# Reshaping a Three-Helix Minibinder Against a GUN4-like Protein

The target is a GUN4-like domain-containing protein from Cyanobacteriota. GUN4 proteins bind porphyrins and help stimulate an early step of chlorophyll synthesis.

Target sequence: MSNDNYYPRHSVDYSKLQQLLSEGKWREADYETYLVMLEVVGRKEGDWIRPEEIKNFPTTDLLAIDKLWIKYSSDKFGFSIQKKIYIDNKQSVEKLSIQDSGIISNESVEFVKRVGWQMDSYKDLIFDITQAPKGHLPGCWAFRFFGFGWYLMSHKGI

The site on the target is broad and rich in aromatic side chains. Phe143, Phe148, Trp150 and Tyr151 lie in helices, along with Val112 and Ala142, while Trp48, Trp117 and Phe146 sit in loops. Ile103 and Ile104 add a greasy patch at one side. Polar and charged groups are mixed in, among them Ser108, Asp120 and Arg144.

The binder is a 64-residue minibinder with three helices.

Starting binder sequence: MNLIELQIMIYKVSKIVIIEEIRKKLMKIKKENGESEDMAPTSPKVIKKMAKVLRELRKEALAQ

The two are predicted to dock like this:
Amino acid sequence: MSNDNYYPRHSVDYSKLQQLLSEGKWREADYETYLVMLEVVGRKEGDWIRPEEIKNFPTTDLLAIDKLWIKYSSDKFGFSIQKKIYIDNKQSVEKLSIQDSGIISNESVEFVKRVGWQMDSYKDLIFDITQAPKGHLPGCWAFRFFGFGWYLMSHKGI
Amino acid sequence: MNLIELQIMIYKVSKIVIIEEIRKKLMKIKKENGESEDMAPTSPKVIKKMAKVLRELRKEALAQ
Repeated sequence: MSNDNYYPRHSVDYSKLQQLLSEGKWREADYETYLVMLEVVGRKEGDWIRPEEIKNFPTTDLLAIDKLWIKYSSDKFGFSIQKKIYIDNKQSVEKLSIQDSGIISNESVEFVKRVGWQMDSYKDLIFDITQAPKGHLPGCWAFRFFGFGWYLMSHKGI
Repeated sequence: MNLIELQIMIYKVSKIVIIEEIRKKLMKIKKENGESEDMAPTSPKVIKKMAKVLRELRKEALAQ
């Protein structure tokens, strides 16, 4: 029995995600990424992942998903690609002052700009790899979990 | 304010406010405005209302 107080979640099958990515079906791969992340934490389609479940997301599953995205996108997409952009922009943004209610940090704003997420709707995501900027996908973690997916950028395994 | 900025705001507020309280209040706003429970199709009017509630929740939490 693991220290995570879970029975093994070893039934999660990534073969559909791998096939979608290998065929360049980026929209379908993003949705499948949402579904497999839910399955890893024991939730079903239509649900959301709670902050503790993101923080404690099994590193092996997170890396498996990330490696598939990196492999089939030639290093353009993936959680670790996005985290590197986030970290790099944090260093470059320290001098900027962006005023709203004081809630939204400068590094978050610059990350959103860099990965091309300055949009009014989820439908505006770019699923054409030749047009999307680096780090644009997967988008599901930022848009489908009520904002709680943003805990992913501080996950220790990536 | 757009959708991704709202979601960043939800994330920031969730660090000091009970998550179920946030979800309950935001879903009430969507229901009252005839929108589905999916965050993705959220109109600019509803986004404004949600942001206002998030600022109020944060203010209350910081006050004690």

In the starting design, the binder's first helix covered much of the site. Its Ile4 reached the target's Val112, Trp117, Ala142, Phe143 and Trp150, and its Ile8 met Ile104, Ser108 and Trp150. The second helix leaned on Trp48, Pro51, Phe146 and Phe148, and the third touched Ile103 through the binder's Arg58.

Structures and outcomes alike were computed from predicted complexes and their interfaces, not measured. Each round applied its substitutions to the baseline, the best design so far, and the result became the new baseline only if its predicted binding was stronger.

## Round 1: I4S and P44K

Two substitutions were made together. Binder Ile4, in the first helix, nestled against the target's Val112, Trp117, Ala142, Phe143 and Trp150. Binder Pro44, in the third helix, had no steady contact with the target.

Predicted binding was stronger, and both changes were carried forward. Ser4 gave up Ala142 and Trp150, but its side chain hydrogen-bonded to the backbone of Trp117. Lys44 formed a salt bridge with the target's Asp120, a natural match of opposite charges. Elsewhere, the backbone of binder Leu3 gained a hydrogen bond with the backbone of Met119, and binder Ile19 reached Arg50. The round does not show which substitution mattered more.

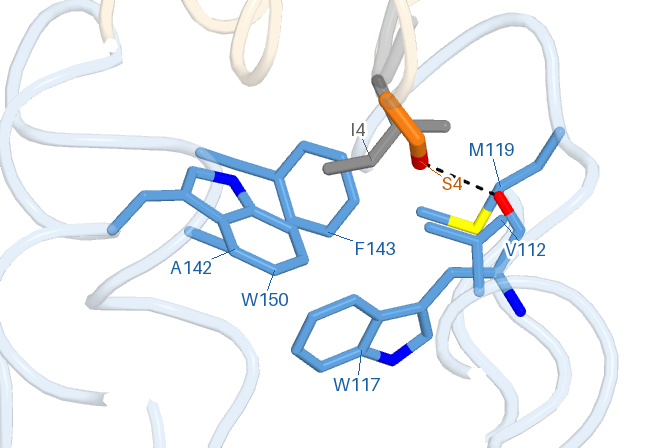
I4S on the binder, with the old side chain in gray, the new one in orange and the target's Val112, Trp117, Met119, Ala142, Phe143 and Trp150 in blue. Here and below, any dashes link polar atoms that lie close in one sampled model; the text counts only contacts that most of the models share.

## Round 2: R58Q

Binder Arg58, in the third helix, rested against the target's Ile103. The substitution replaced it with glutamine, which is shorter and uncharged.

Predicted binding was far weaker, so Arg58 stayed. The model gave no reliable placement for the variant, leaving no new contacts to read. Loss of the positive charge may have contributed, but a single contact with Ile103 does not explain so large a drop.

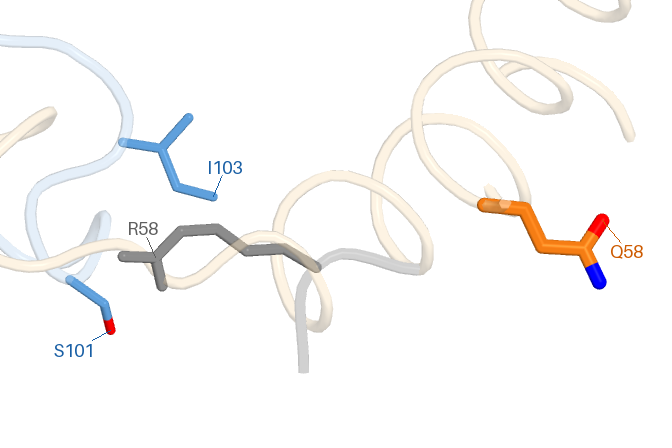
R58Q laid onto the earlier design's pose, with the target's Ser101 and Ile103.

## Round 3: I19V

Binder Ile19 lay near the start of the second helix, against the target's Trp48, Arg50, Pro51 and Phe148. Valine is also greasy, but slightly smaller.

Predicted binding was essentially unchanged, and the baseline kept Ile19. Val19 held on to Pro51 and Phe148 while losing Trp48 and Arg50. The two lost contacts were probably worth little here.

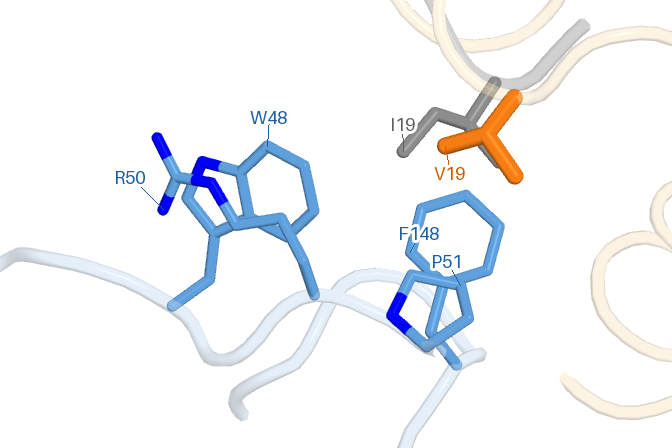
I19V on the binder, beside the target's Trp48, Arg50, Pro51 and Phe148.

## Round 4: K12E

Binder Lys12, in the first helix, packed along the target's Ile103. This substitution reversed its charge from positive to negative.

Predicted binding was stronger, and Glu12 joined the baseline. The new side chain still touched Ile103, while binder Ala40 lost its contact with the target's Tyr122. Neither observation accounts for the gain. The change of charge is the obvious difference, but no charged partner on the target was seen.

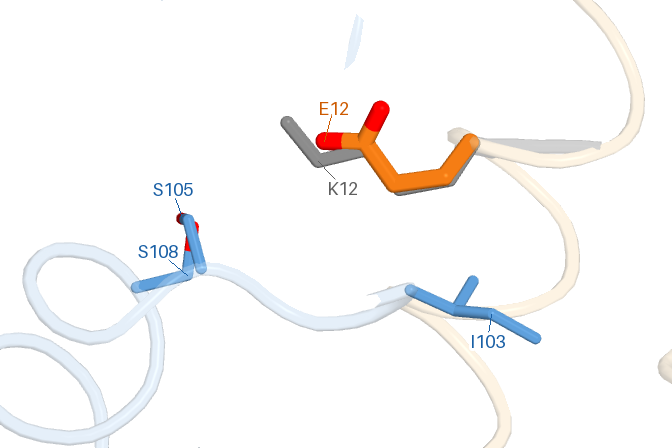
K12E on the binder, near the target's Ile103, Ser105 and Ser108.

## Round 5: Y11F

Binder Tyr11, in the first helix, sat against the target's Trp150 and Tyr151. Phenylalanine keeps the aromatic ring and removes only the hydroxyl group.

Predicted binding was far weaker, and Tyr11 was retained. No dependable pose emerged for the variant. Since the hydroxyl is all that was removed, its polarity probably mattered, although the contacts seen for Tyr11 do not reveal what it did.

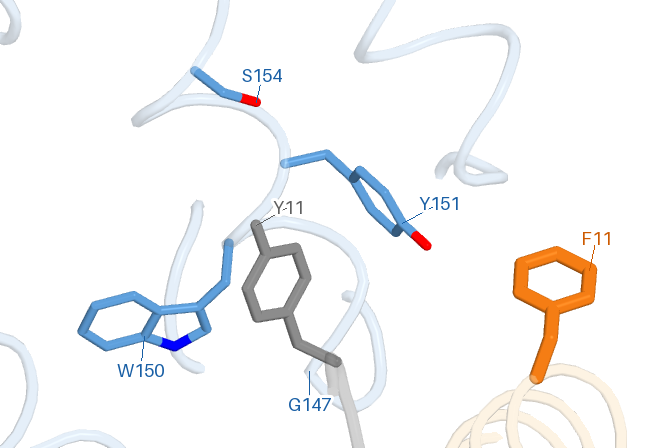
Y11F laid onto the earlier design's pose, with the target's Gly147, Trp150, Tyr151 and Ser154.

## Round 6: M1S and L3M

Both substitutions fell at the binder's start. Met1, in a loop, touched the target's Asp100 and Ile104. Leu3, at the beginning of the first helix, packed against Asp120, Ser121 and Phe143, while its backbone hydrogen-bonded with the backbone of Met119.

Predicted binding was far weaker, and neither change was kept. The predicted complex was too uncertain to show what replaced the old contacts. M1S swapped a greasy side chain for a small polar one, whereas L3M kept a greasy one, but the pair cannot be separated.

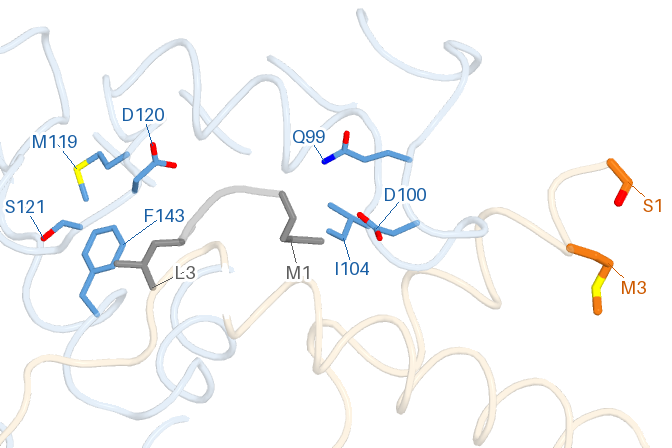
M1S and L3M laid onto the earlier design's pose, with the target's Gln99, Asp100, Ile104, Met119, Asp120, Ser121 and Phe143.

## Round 7: L3R

Binder Leu3 was changed again, this time alone. It still touched the target's Asp120, Ser121 and Phe143 and kept its backbone hydrogen bond with Met119. Arginine is longer and positively charged.

Predicted binding was far weaker, so the baseline held on to Leu3. Once more, no trustworthy arrangement was available to inspect. A likely reason is that a large, charged side chain fits poorly where a compact, greasy one had packed, even with Asp120 nearby.

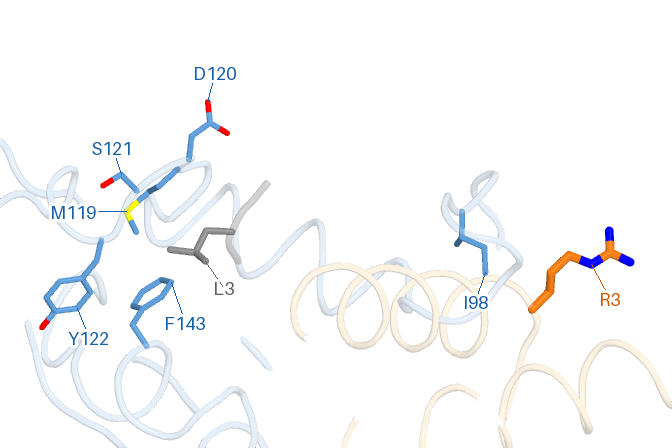
L3R laid onto the earlier design's pose, with the target's Ile98, Met119, Asp120, Ser121, Tyr122 and Phe143.

## Round 8: L3N, E5V and I8Q

Three substitutions in the first helix came together. Binder Leu3 had the contacts just described. Binder Glu5 touched the target's Ile104, and binder Ile8 packed against Ile104, Ser108 and Trp150.

Predicted binding was far weaker, and all three were dropped. The prediction did not settle on a credible interface. Two of the changes put polar side chains in place of greasy ones, which may have hurt packing, but the round does not isolate any of them.

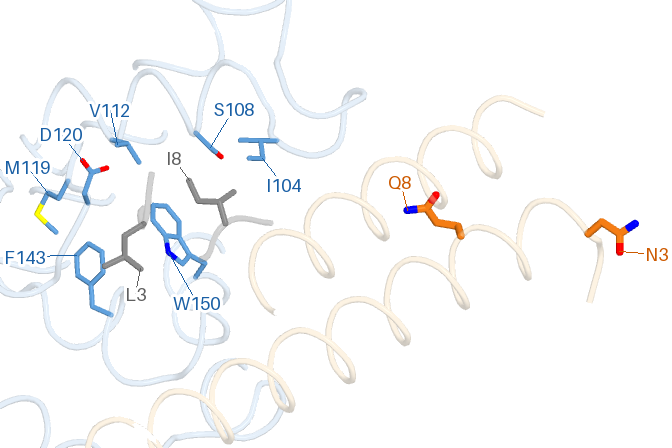
L3N and I8Q laid onto the earlier design's pose, with the target's Ile104, Ser108, Val112, Met119, Asp120, Phe143 and Trp150.

## Round 9: I8T

Binder Ile8 was now changed alone, starting from the same contacts with the target's Ile104, Ser108 and Trp150. Threonine is smaller and carries a polar hydroxyl group.

Predicted binding was weaker, and Ile8 remained. The binder settled in a different pose, in which Thr8 made only slight contact with the target's Asp120. The loss of greasy surface probably made the original arrangement less favorable, though this round leaves open whether size or polarity was to blame.

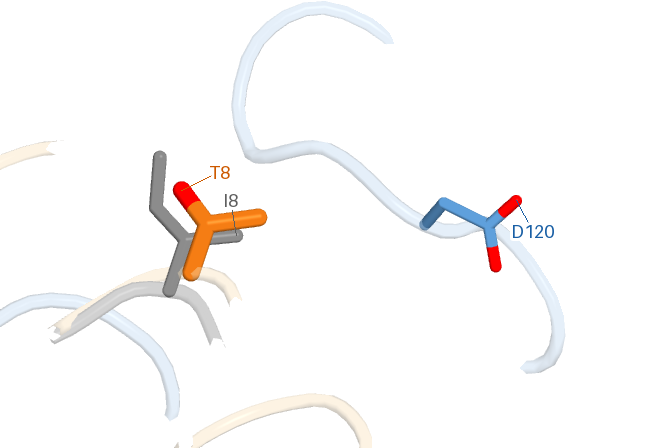
I8T, with the old binder laid onto the new pose, near the target's Asp120.

## Round 10: S14W, K44E and I47F

This round combined three changes. Binder Ser14, in the first helix, touched the target's Phe148 and hydrogen-bonded to Tyr151. In the third helix, Lys44 held its salt bridge with Asp120, and Ile47 only grazed that same residue.

Predicted binding was far weaker, and the baseline stood. The variant's position on the target was not predicted with confidence. Glu44 would bring a negative charge toward the negative Asp120, a plausible source of trouble, but the blame cannot be assigned among three changes.

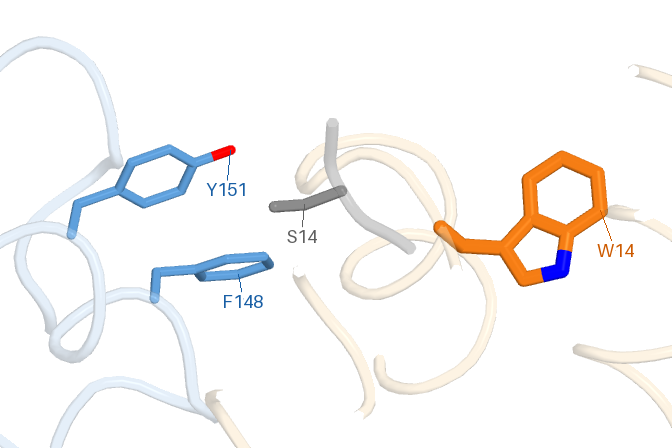
S14W laid onto the earlier design's pose, with the target's Phe148 and Tyr151.

## Round 11: I19P

Binder Ile19 was altered a second time. It now touched the target's Trp48, Pro51 and Phe148. Proline is compact, and its ring stiffens the backbone.

Predicted binding was stronger, and Pro19 was carried forward. It kept Pro51 and Phe148, while the neighboring binder Glu20 took up contact with Trp48. Binder Ser4 no longer packed against Trp117. Val19 had kept the same two contacts without a gain, so those contacts alone do not explain the improvement.

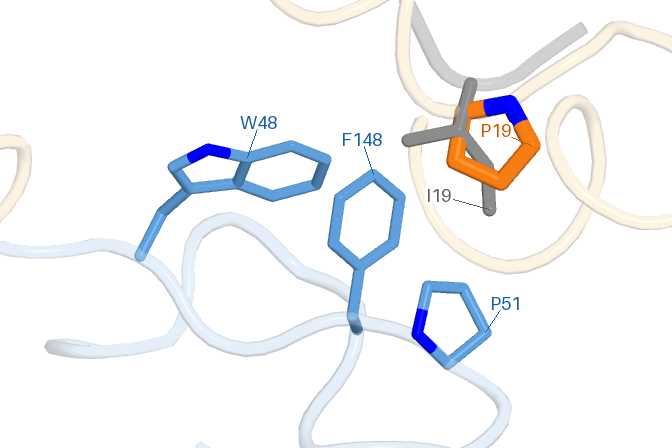
I19P on the binder, beside the target's Trp48, Pro51 and Phe148.

## Round 12: R23H

Binder Arg23, in the second helix, lay against two of the target's aromatic residues, Trp48 and Phe146. Histidine is shorter, with an aromatic ring of its own.

Predicted binding was about level with the baseline, which kept Arg23. His23 touched the same two residues, and binder Ile22 gained contact with Phe148. An aromatic ring can pack well against other aromatics, which may be why the exchange cost nothing.

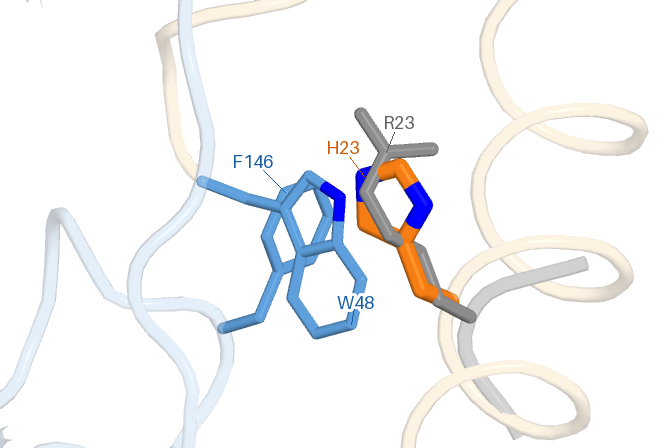
R23H on the binder, beside the target's Trp48 and Phe146.

## Round 13: M39E

Binder Met39, in the loop before the third helix, touched the target's Phe146. Glutamate exchanged that greasy side chain for a negatively charged one.

Predicted binding barely moved, and Met39 stayed in the baseline. Glu39 found no steady partner on the target. The old contact with Phe146 was therefore probably of little value.

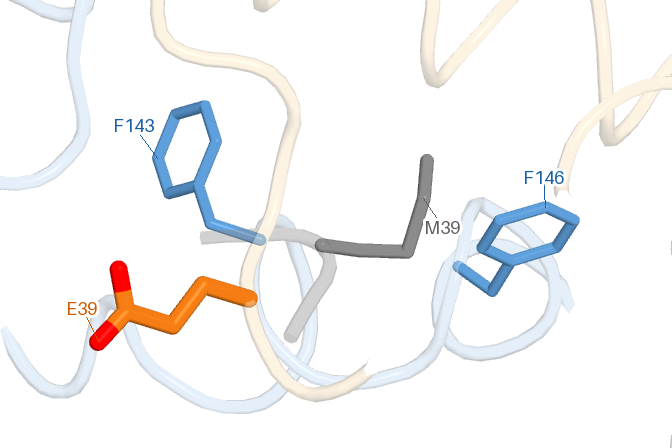
M39E on the binder, near the target's Phe143 and Phe146.

## Round 14: Q7A, M39E and A40P

M39E returned with two companions. Binder Gln7, in the first helix, packed against the target's Phe143 and Gly147, and its side chain hydrogen-bonded to the backbone of Gly147. Met39 touched Phe146, and its loop neighbor Ala40 touched Tyr122.

Predicted binding was stronger, and all three substitutions entered the baseline. Ala7 kept Phe143 but lost Gly147. Glu39 now formed a salt bridge with the target's Arg144, and Pro40 touched Tyr122, Phe143 and Arg144. Binder Leu3 also reached Tyr122, and Ile22 reached Phe148. The pairing of opposite charges at Arg144 probably helped, but M39E alone had shown neither that bridge nor a gain. The benefit belongs to the group.

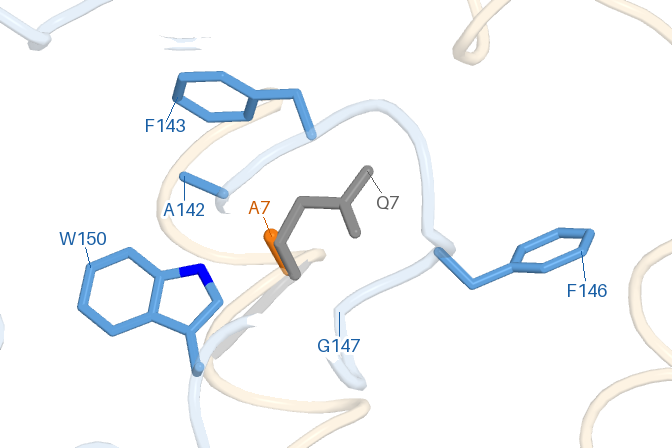
Q7A on the binder, near the target's Ala142, Phe143, Phe146, Gly147 and Trp150.

## Round 15: S4T, M9Q and M27Q

Three more binder positions changed at once. Ser4 packed against the target's Val112 and Phe143, with its side chain hydrogen-bonded to the backbone of Trp117. Met9, also in the first helix, touched Ile103 and Ile104, and Met27, in the second, touched Phe146.

Predicted binding was far weaker, and none was retained. How the variant would sit on the target remained unclear. Polar glutamines in place of two greasy methionines are a reasonable suspicion, but S4T could also have contributed.

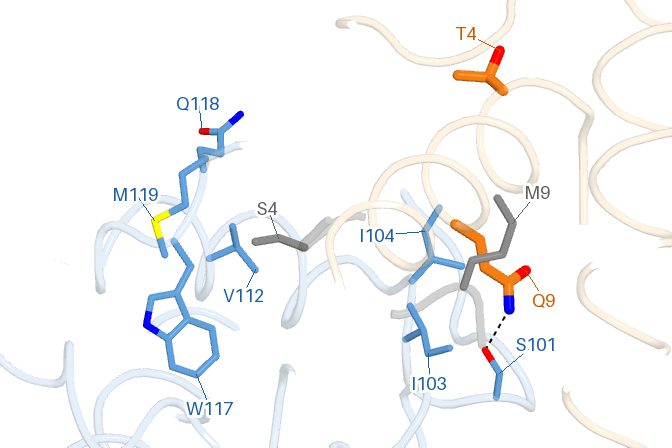
S4T and M9Q on the binder, near the target's Ser101, Ile103, Ile104, Val112, Trp117, Gln118 and Met119.

## Round 16: L26A

Binder Leu26, in the second helix, packed against the target's Phe146. Alanine is still greasy, but much smaller.

Predicted binding was nearly identical, and the baseline kept Leu26. Ala26 still touched Phe146, though binder Asn2 lost Met119 and Ile22 lost Phe148. The extra bulk of leucine was probably not essential here.

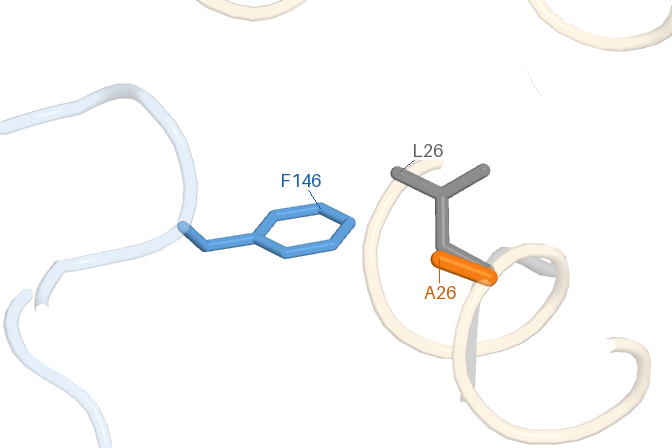
L26A on the binder, beside the target's Phe146.

## Round 17: M9P and D38E

Binder Met9 again touched the target's Ile103 and Ile104 from within the first helix. Binder Asp38, in the loop before the third helix, made only fleeting contact with Gly46 and Arg144.

Predicted binding was far weaker, and both changes were set aside. No well-defined complex was predicted. Proline tends to disrupt the middle of a helix, so M9P is the likelier cause, though D38E was not tested apart from it.

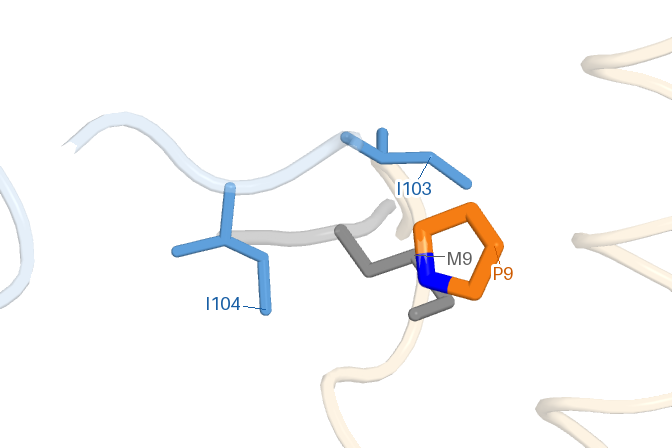
M9P laid onto the earlier design's pose, with the target's Ile103 and Ile104.

## Round 18: I8V

Binder Ile8 was substituted once more, from its usual place against the target's Ile104, Ser108 and Trp150. Valine is slightly smaller and just as free of polar groups.

Predicted binding was much the same, and Ile8 stayed. Val8 kept all three contacts. Valine and threonine are close in size, so the weaker result with Thr8 probably owed more to polarity than to lost bulk.

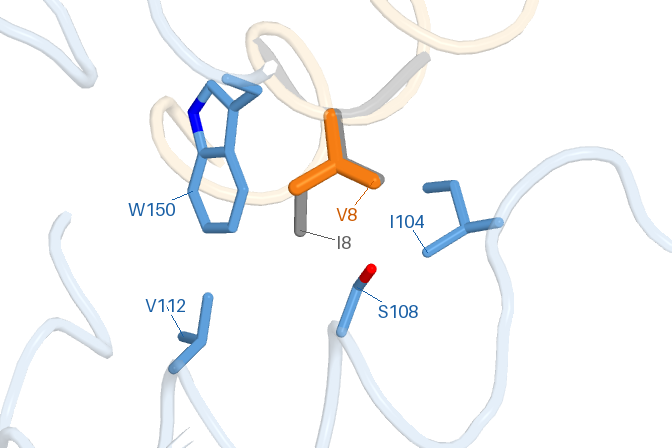
I8V on the binder, near the target's Ile104, Ser108, Val112 and Trp150.

## The best design

The best design was the baseline set by Q7A, M39E and A40P, which also carried I4S, P44K, K12E and I19P. Its predicted binding was far stronger than that of the starting design, and its predicted interface was confident.

Best binder sequence: MNLSELAIMIYEVSKIVIPEEIRKKLMKIKKENGESEDEPPTSKKVIKKMAKVLRELRKEALAQ

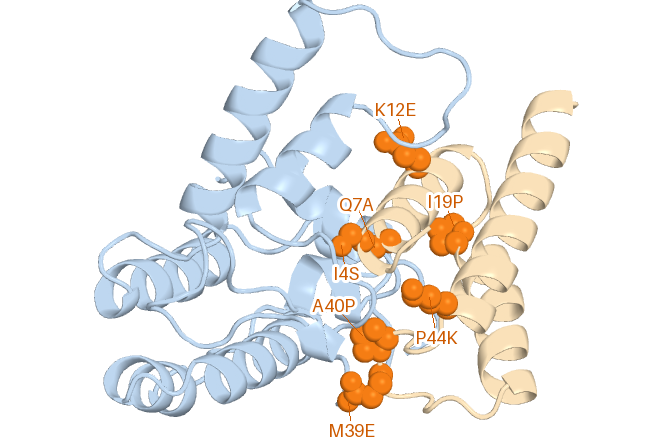
The whole complex, with the target in pale blue, the binder in pale orange and the side chains that differ from the starting design shown as orange spheres.

## What this target wants from a binder

The predictions favor a first helix that keeps a greasy face toward the target. At binder position 8, isoleucine or valine suits Ile104, Ser108 and Trp150, while polar threonine does not. Position 3 favors leucine: arginine alone was strongly disfavored, and methionine and asparagine failed only in company, so their own effects are unknown. Position 11 calls for tyrosine, hydroxyl included, against Trp150 and Tyr151. Methionine at position 9 suits Ile103 and Ile104, and both designs that replaced it did far worse, though always with other changes present.

Polar groups are favored where they have a partner. Serine at position 4 can hydrogen-bond to the backbone of Trp117, and lysine at position 44 can pair with Asp120, although the two arrived together. Glutamate at position 39 can pair with Arg144, but it helped only alongside Ala7 and Pro40. Glutamate at position 12 and arginine at position 58 are also favored, for reasons the contacts leave unclear.

The second helix is more forgiving. Position 19 tolerates valine and favors proline, position 23 accepts arginine or histidine, and position 26 accepts leucine or alanine.

The predictions advise against polar side chains at position 8 and a charged one at position 3. They also urge caution with proline inside the first helix and with a negative charge near Asp120, two warnings that rest on combined changes.